Edits to a minibinder against an eL8/eL30/eS12/Gadd45 domain protein

The target was a ribosomal protein eL8/eL30/eS12/Gadd45 domain-containing protein from Mycoplasmatota.

Target sequence: MKNKENILNVLGLSYRARKLVTGYDPVLRVLRANKVDLVFIASDASDRTKDTFSKKCFFYNVPVNYSFNCDELSNSLGKKLVKIVAVCDKGFYSVINKLIEVN

Starting binder sequence: SKKKLLKKYKRLMKKLKKTARKLAKNPDNEKLQKKFIRQLEKIAKQAKKIKRKLGIDRGPQAFKYLAGLRKAKGKGRLKLLREIARDQAEGE

All structures and changes in binding described here were predicted by computation, not measured.

The first variant carried D87V, in binder helix 4, where the aspartate had grazed target K55 and F59. It was predicted to bind more tightly and became the parent sequence. The valine kept only a marginal contact with target F59, and binder K17 lost its hydrogen bond to that residue's backbone. A nonpolar side chain may suit the edge of an aromatic ring better than a carboxylate, but the contacts did not explain the gain.

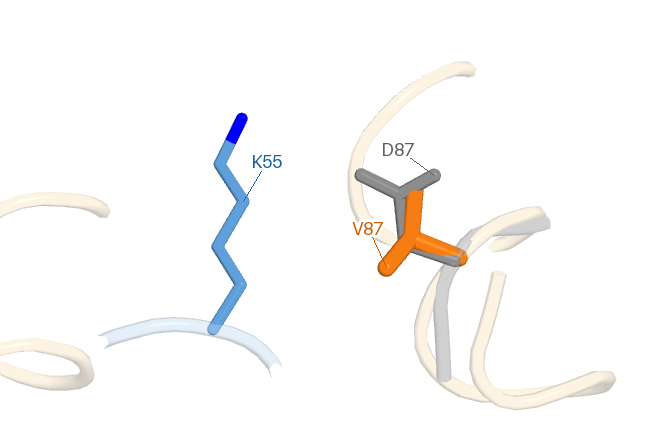
Binder edit D87V beside target K55, with the old side chain in gray, the new one in orange and the target in blue. These views use one predicted model apiece and draw its polar contacts as dashes; a bond that most other predictions lack is treated as absent in the text.

M13N+G59I changed a helix 1 methionine that lay against target F58 and N61, and a loop glycine that brushed target V64. Predicted affinity decreased sharply, and the edits were dropped. The binder could not be placed reliably on the target. Asparagine may have been too short and polar to cover the ring, or isoleucine too bulky for the loop.

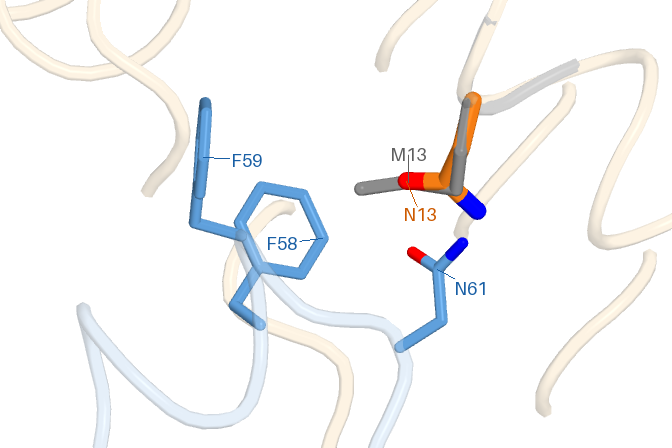
M13N overlaid on the parent pose, with target F58, F59 and N61.

M13G+E90K removed the same methionine side chain and reversed the charge of a helix 4 glutamate at the fringe of target F59. This variant was predicted to bind more weakly and was not kept. G13 made no lasting target contact and K90 remained peripheral, while binder Y9 and R58 gained contacts with target N61. Lost cover over target F58 was a plausible cause, though E90K may have contributed.

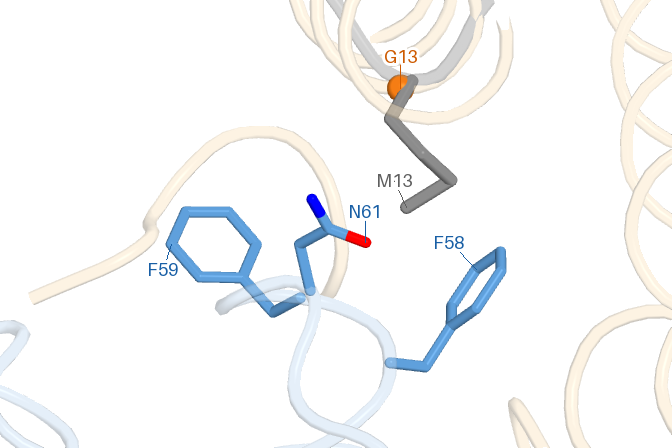
M13G with target F58, F59 and N61.

E90K+G91F paired that charge reversal with an edit to the adjacent loop glycine, whose backbone had formed a hydrogen bond with target K56. The pair was expected to reduce affinity, so the parent sequence stood. F91 rested against target F59, which K90 only skimmed, and the bond to target K56 was gone. The aromatic contact may not have repaid that loss, or the lysine may have carried its own cost.

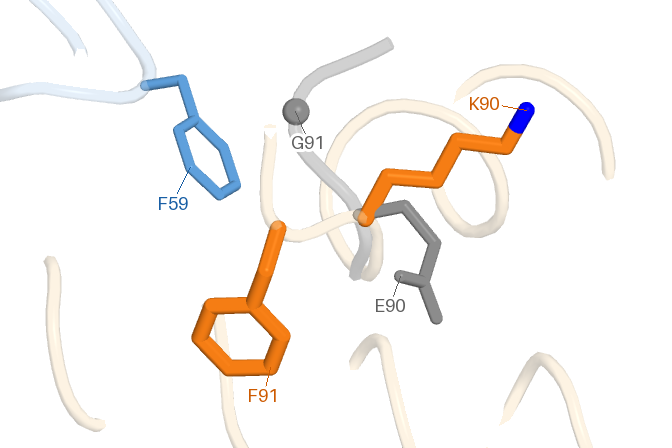
E90K+G91F near target F59, with the parent binder overlaid on the variant's pose.

In L40Y+R58L, the original helix 2 leucine had lightly touched target F58, and the loop arginine had donated a hydrogen bond to the backbone of target N61. The variant was predicted to bind far more weakly and was set aside. No dependable model of the complex emerged. A leucine side chain cannot supply that hydrogen bond, and tyrosine may have crowded the binder's helices, but the effects could not be separated.

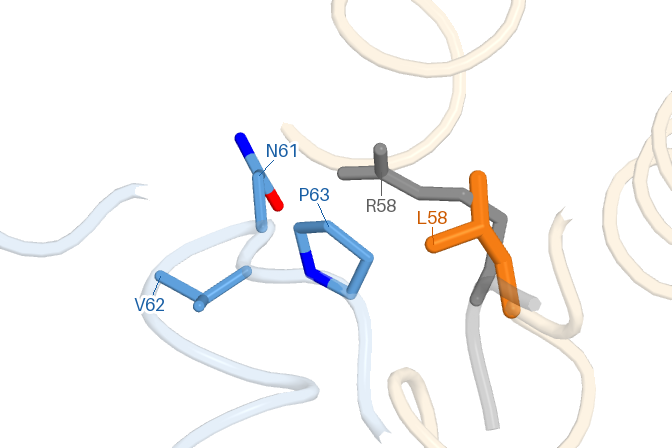
R58L superimposed on the parent pose, with target N61, V62 and P63.

L16V+Y65W altered two binder residues that pressed on target F58: L16 in helix 1 and Y65 in helix 3, the latter also meeting target K55. Predicted affinity decreased greatly, and neither edit was retained. Tryptophan kept both of the tyrosine's partners and binder K17 regained its bond to the backbone of target F59, but valine made no consistent target contact. The shorter side chain probably left a gap, although the larger ring could also have fitted poorly.

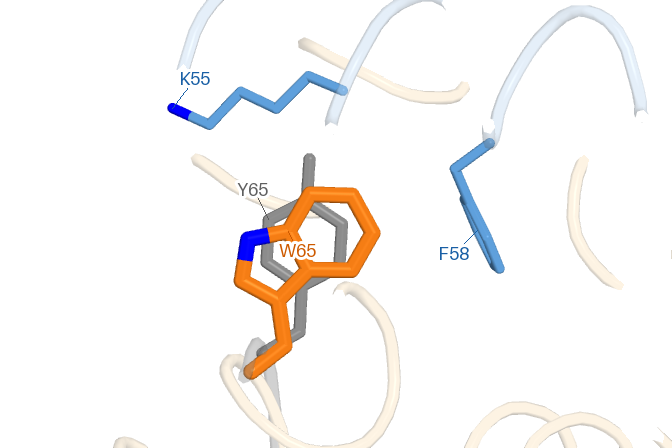
Y65W with target K55 and F58.

K17W replaced a helix 1 lysine that lay along target F59. This edit was expected to reduce affinity severely and was discarded. The binding arrangement became uncertain. Lysine offers a slim, flexible hydrocarbon stem to an aromatic neighbor, and a rigid indole may not have fitted the same space.

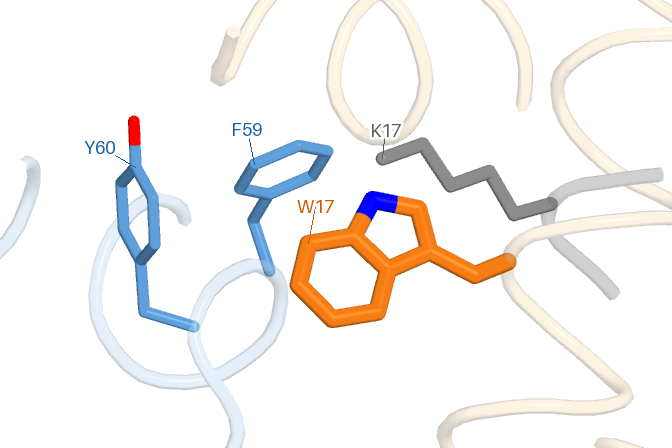
K17W with target F59 and Y60.

I56P changed the binder loop residue that sat against target P63. The variant was predicted to bind much more weakly, leaving the parent sequence in place. Its position on the target was unresolved. Proline restricts the backbone and may have distorted the loop just before binder D57, whose main chain had been hydrogen-bonded to that of target V64.

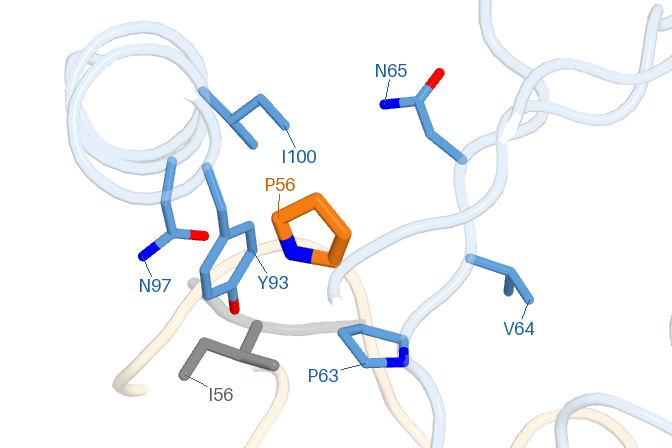
I56P overlaid on the parent pose, with target P63, V64, N65, Y93, N97 and I100.

Q88E exchanged an amide for a carboxylate in helix 4, where the glutamine had leaned on target F58. Predicted affinity decreased steeply, and the edit was rejected. There was no trustworthy bound structure to inspect. Because the two side chains are nearly the same shape, the likely penalty was a negative charge partly shielded from water beside a nonpolar ring.

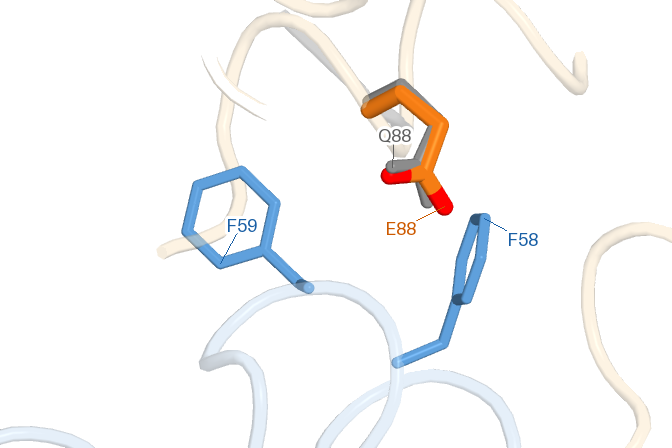
Q88E superimposed on the parent pose, with target F58 and F59.

L54Q put a polar residue in place of a helix 2 leucine that had only glancing contact with target N97 and E101. Predicted affinity was essentially unchanged, and the parent sequence was kept. Glutamine just reached target E101. Elsewhere, binder K2 formed a salt bridge with target E101, and binder I56 and D57 settled against target N97 and V64, respectively. This edge of the interface apparently contributed little.

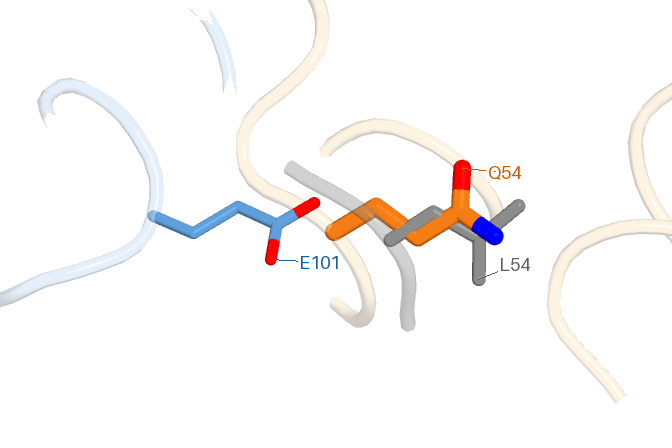
L54Q with target E101.

Y9L+G55T edited a helix 1 tyrosine that brushed target F58 and N61, and a loop glycine that skimmed target N97, I100 and E101. The combination was predicted to bind far more weakly and went no further. It gave no convincing bound arrangement. Such light contacts did not explain the loss; glycine may have allowed a turn that threonine disfavors, or the tyrosine may have supported the fold.

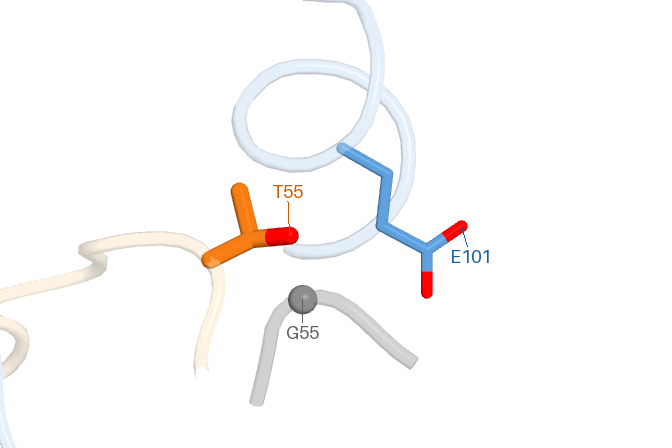
G55T overlaid on the parent pose, with target E101.

I43R replaced a helix 2 isoleucine that bore directly on target F58. It was expected to reduce affinity greatly and was not adopted. The complex could not be modelled with confidence. A long, charged side chain was probably a poor match in both shape and polarity for the space around that ring.

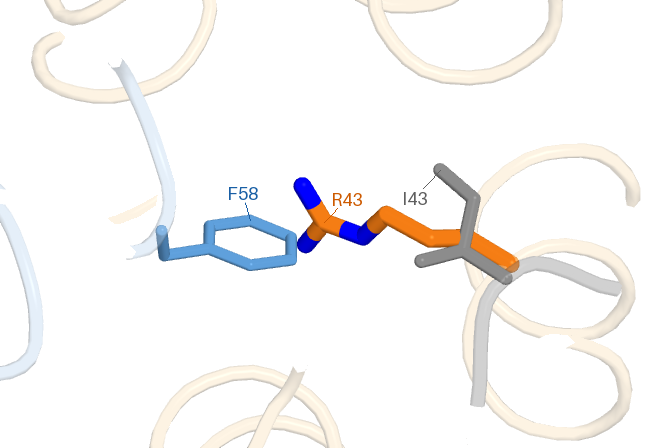
I43R superimposed on the parent pose, with target F58.

I43F placed an aromatic ring at the same contact with target F58. Predicted affinity again decreased sharply, and isoleucine stayed. The phenylalanine still met target F58, while binder K2, K17 and D57 gained contacts with target E101, F59 and V64, respectively. The contacts alone did not account for the result, which suggested that side-chain shape mattered here and hydrophobicity was not enough.

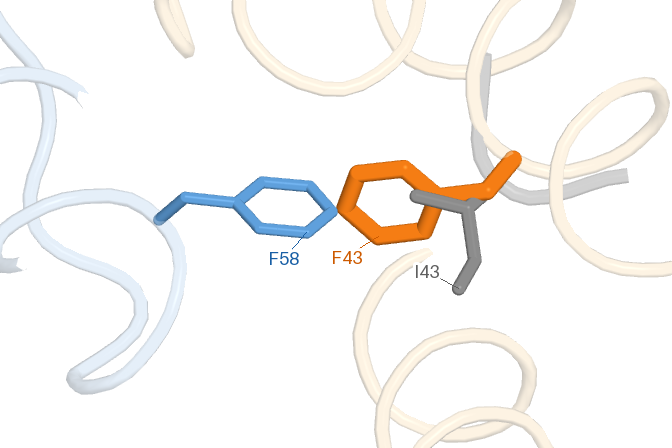
I43F with target F58.

K17N+I43L shortened the lysine lying on target F59 and swapped the isoleucine on target F58 for its isomer. The variant was predicted to bind much more weakly and was dropped. Leucine maintained contact with target F58, but asparagine scarcely reached target F59. The peripheral contacts that binder K2, I56 and D57 had gained with L54Q reappeared. Either reduced cover of target F59 or altered branching at binder position 43 could have been responsible.

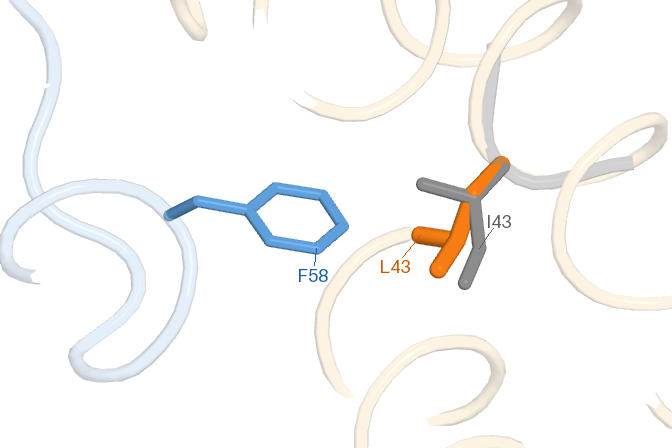
I43L with target F58.

L40V+Q61N trimmed two side chains by one carbon each. Binder L40 had grazed target F58, while Q61 in helix 3 had hydrogen-bonded to target S54 and nestled against target S54, K55 and F58. The pair was expected to reduce affinity by a wide margin and was not carried forward. No reliable placement was found. Asparagine may have fallen short of the glutamine's partners, and valine may have destabilized helix 2.

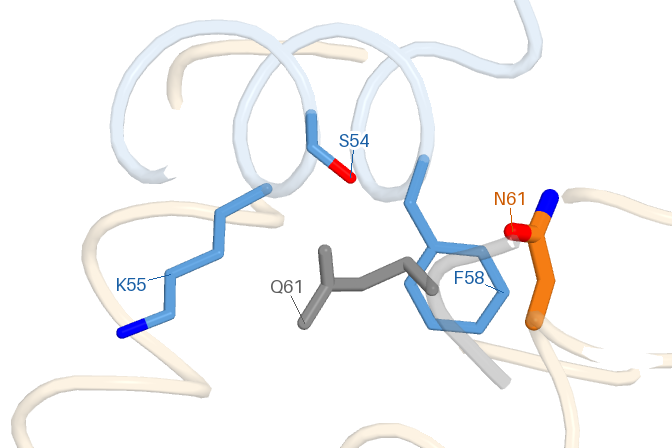
Q61N overlaid on the parent pose, with target S54, K55 and F58.

D57N+R58Y changed neighboring binder loop residues. The aspartate had shared a main-chain hydrogen bond with target V64, and the arginine had bonded to the backbone of target N61. Predicted affinity increased, and this variant became the parent sequence. N57 preserved the main-chain bond, while Y58 traded the arginine's hydrogen bond for packing across target N61, V62 and P63. A broad ring may have covered this target loop well, though removing the aspartate's charge could also have helped, and neither edit was tested alone.

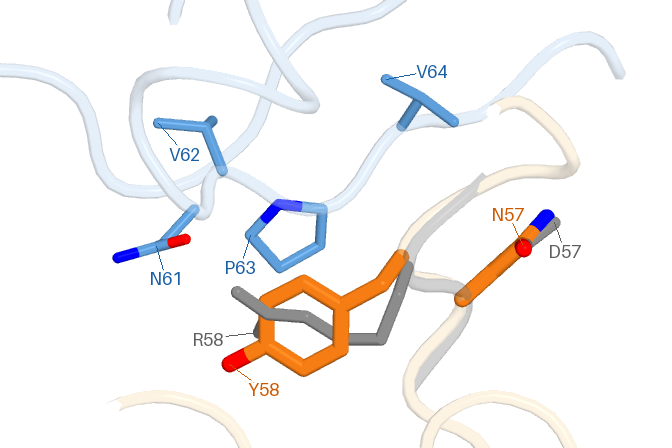
D57N+R58Y with target N61, V62, P63 and V64.

The best design overall was D87V+D57N+R58Y. It was predicted to bind more tightly than the starting binder, and its interface was modelled with confidence.

Final sequence: SKKKLLKKYKRLMKKLKKTARKLAKNPDNEKLQKKFIRQLEKIAKQAKKIKRKLGINYGPQAFKYLAGLRKAKGKGRLKLLREIARVQAEGE

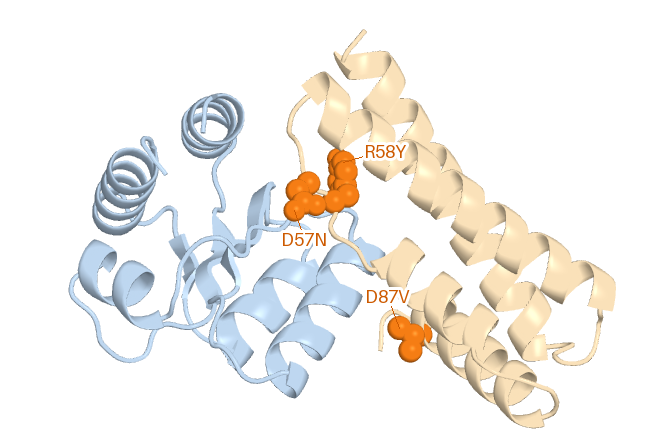
The whole final complex, with the target in pale blue, the binder in pale orange and the side chains changed from the start as orange spheres.

The predictions favored a binder that closely surrounded target F58 with uncharged side chains, here M13, L16, I43, Q61, A62, Y65 and Q88. Single edits supported isoleucine over phenylalanine or arginine at binder position 43, and a neutral amide over an acid at 88. Paired edits suggested, less firmly, preserving side-chain length at 13, 16 and 61, the last of which also bonded to target S54. Nearby, lysine was preferred to tryptophan at binder position 17 against target F59, and the backbone of binder G91 engaged target K56.

Along the target loop from N61 to Y66, the predictions favored isoleucine at binder position 56, a main-chain hydrogen bond from 57 to target V64, and tyrosine at 58 together with asparagine at 57. Binder P60 lay on target Y66 but was never varied. They argued against proline at 56, against adding charge or changing bulk around target F58 and, tentatively, against replacing binder loop glycines. Extra peripheral contacts, such as the salt bridge to target E101, did not signal higher predicted affinity.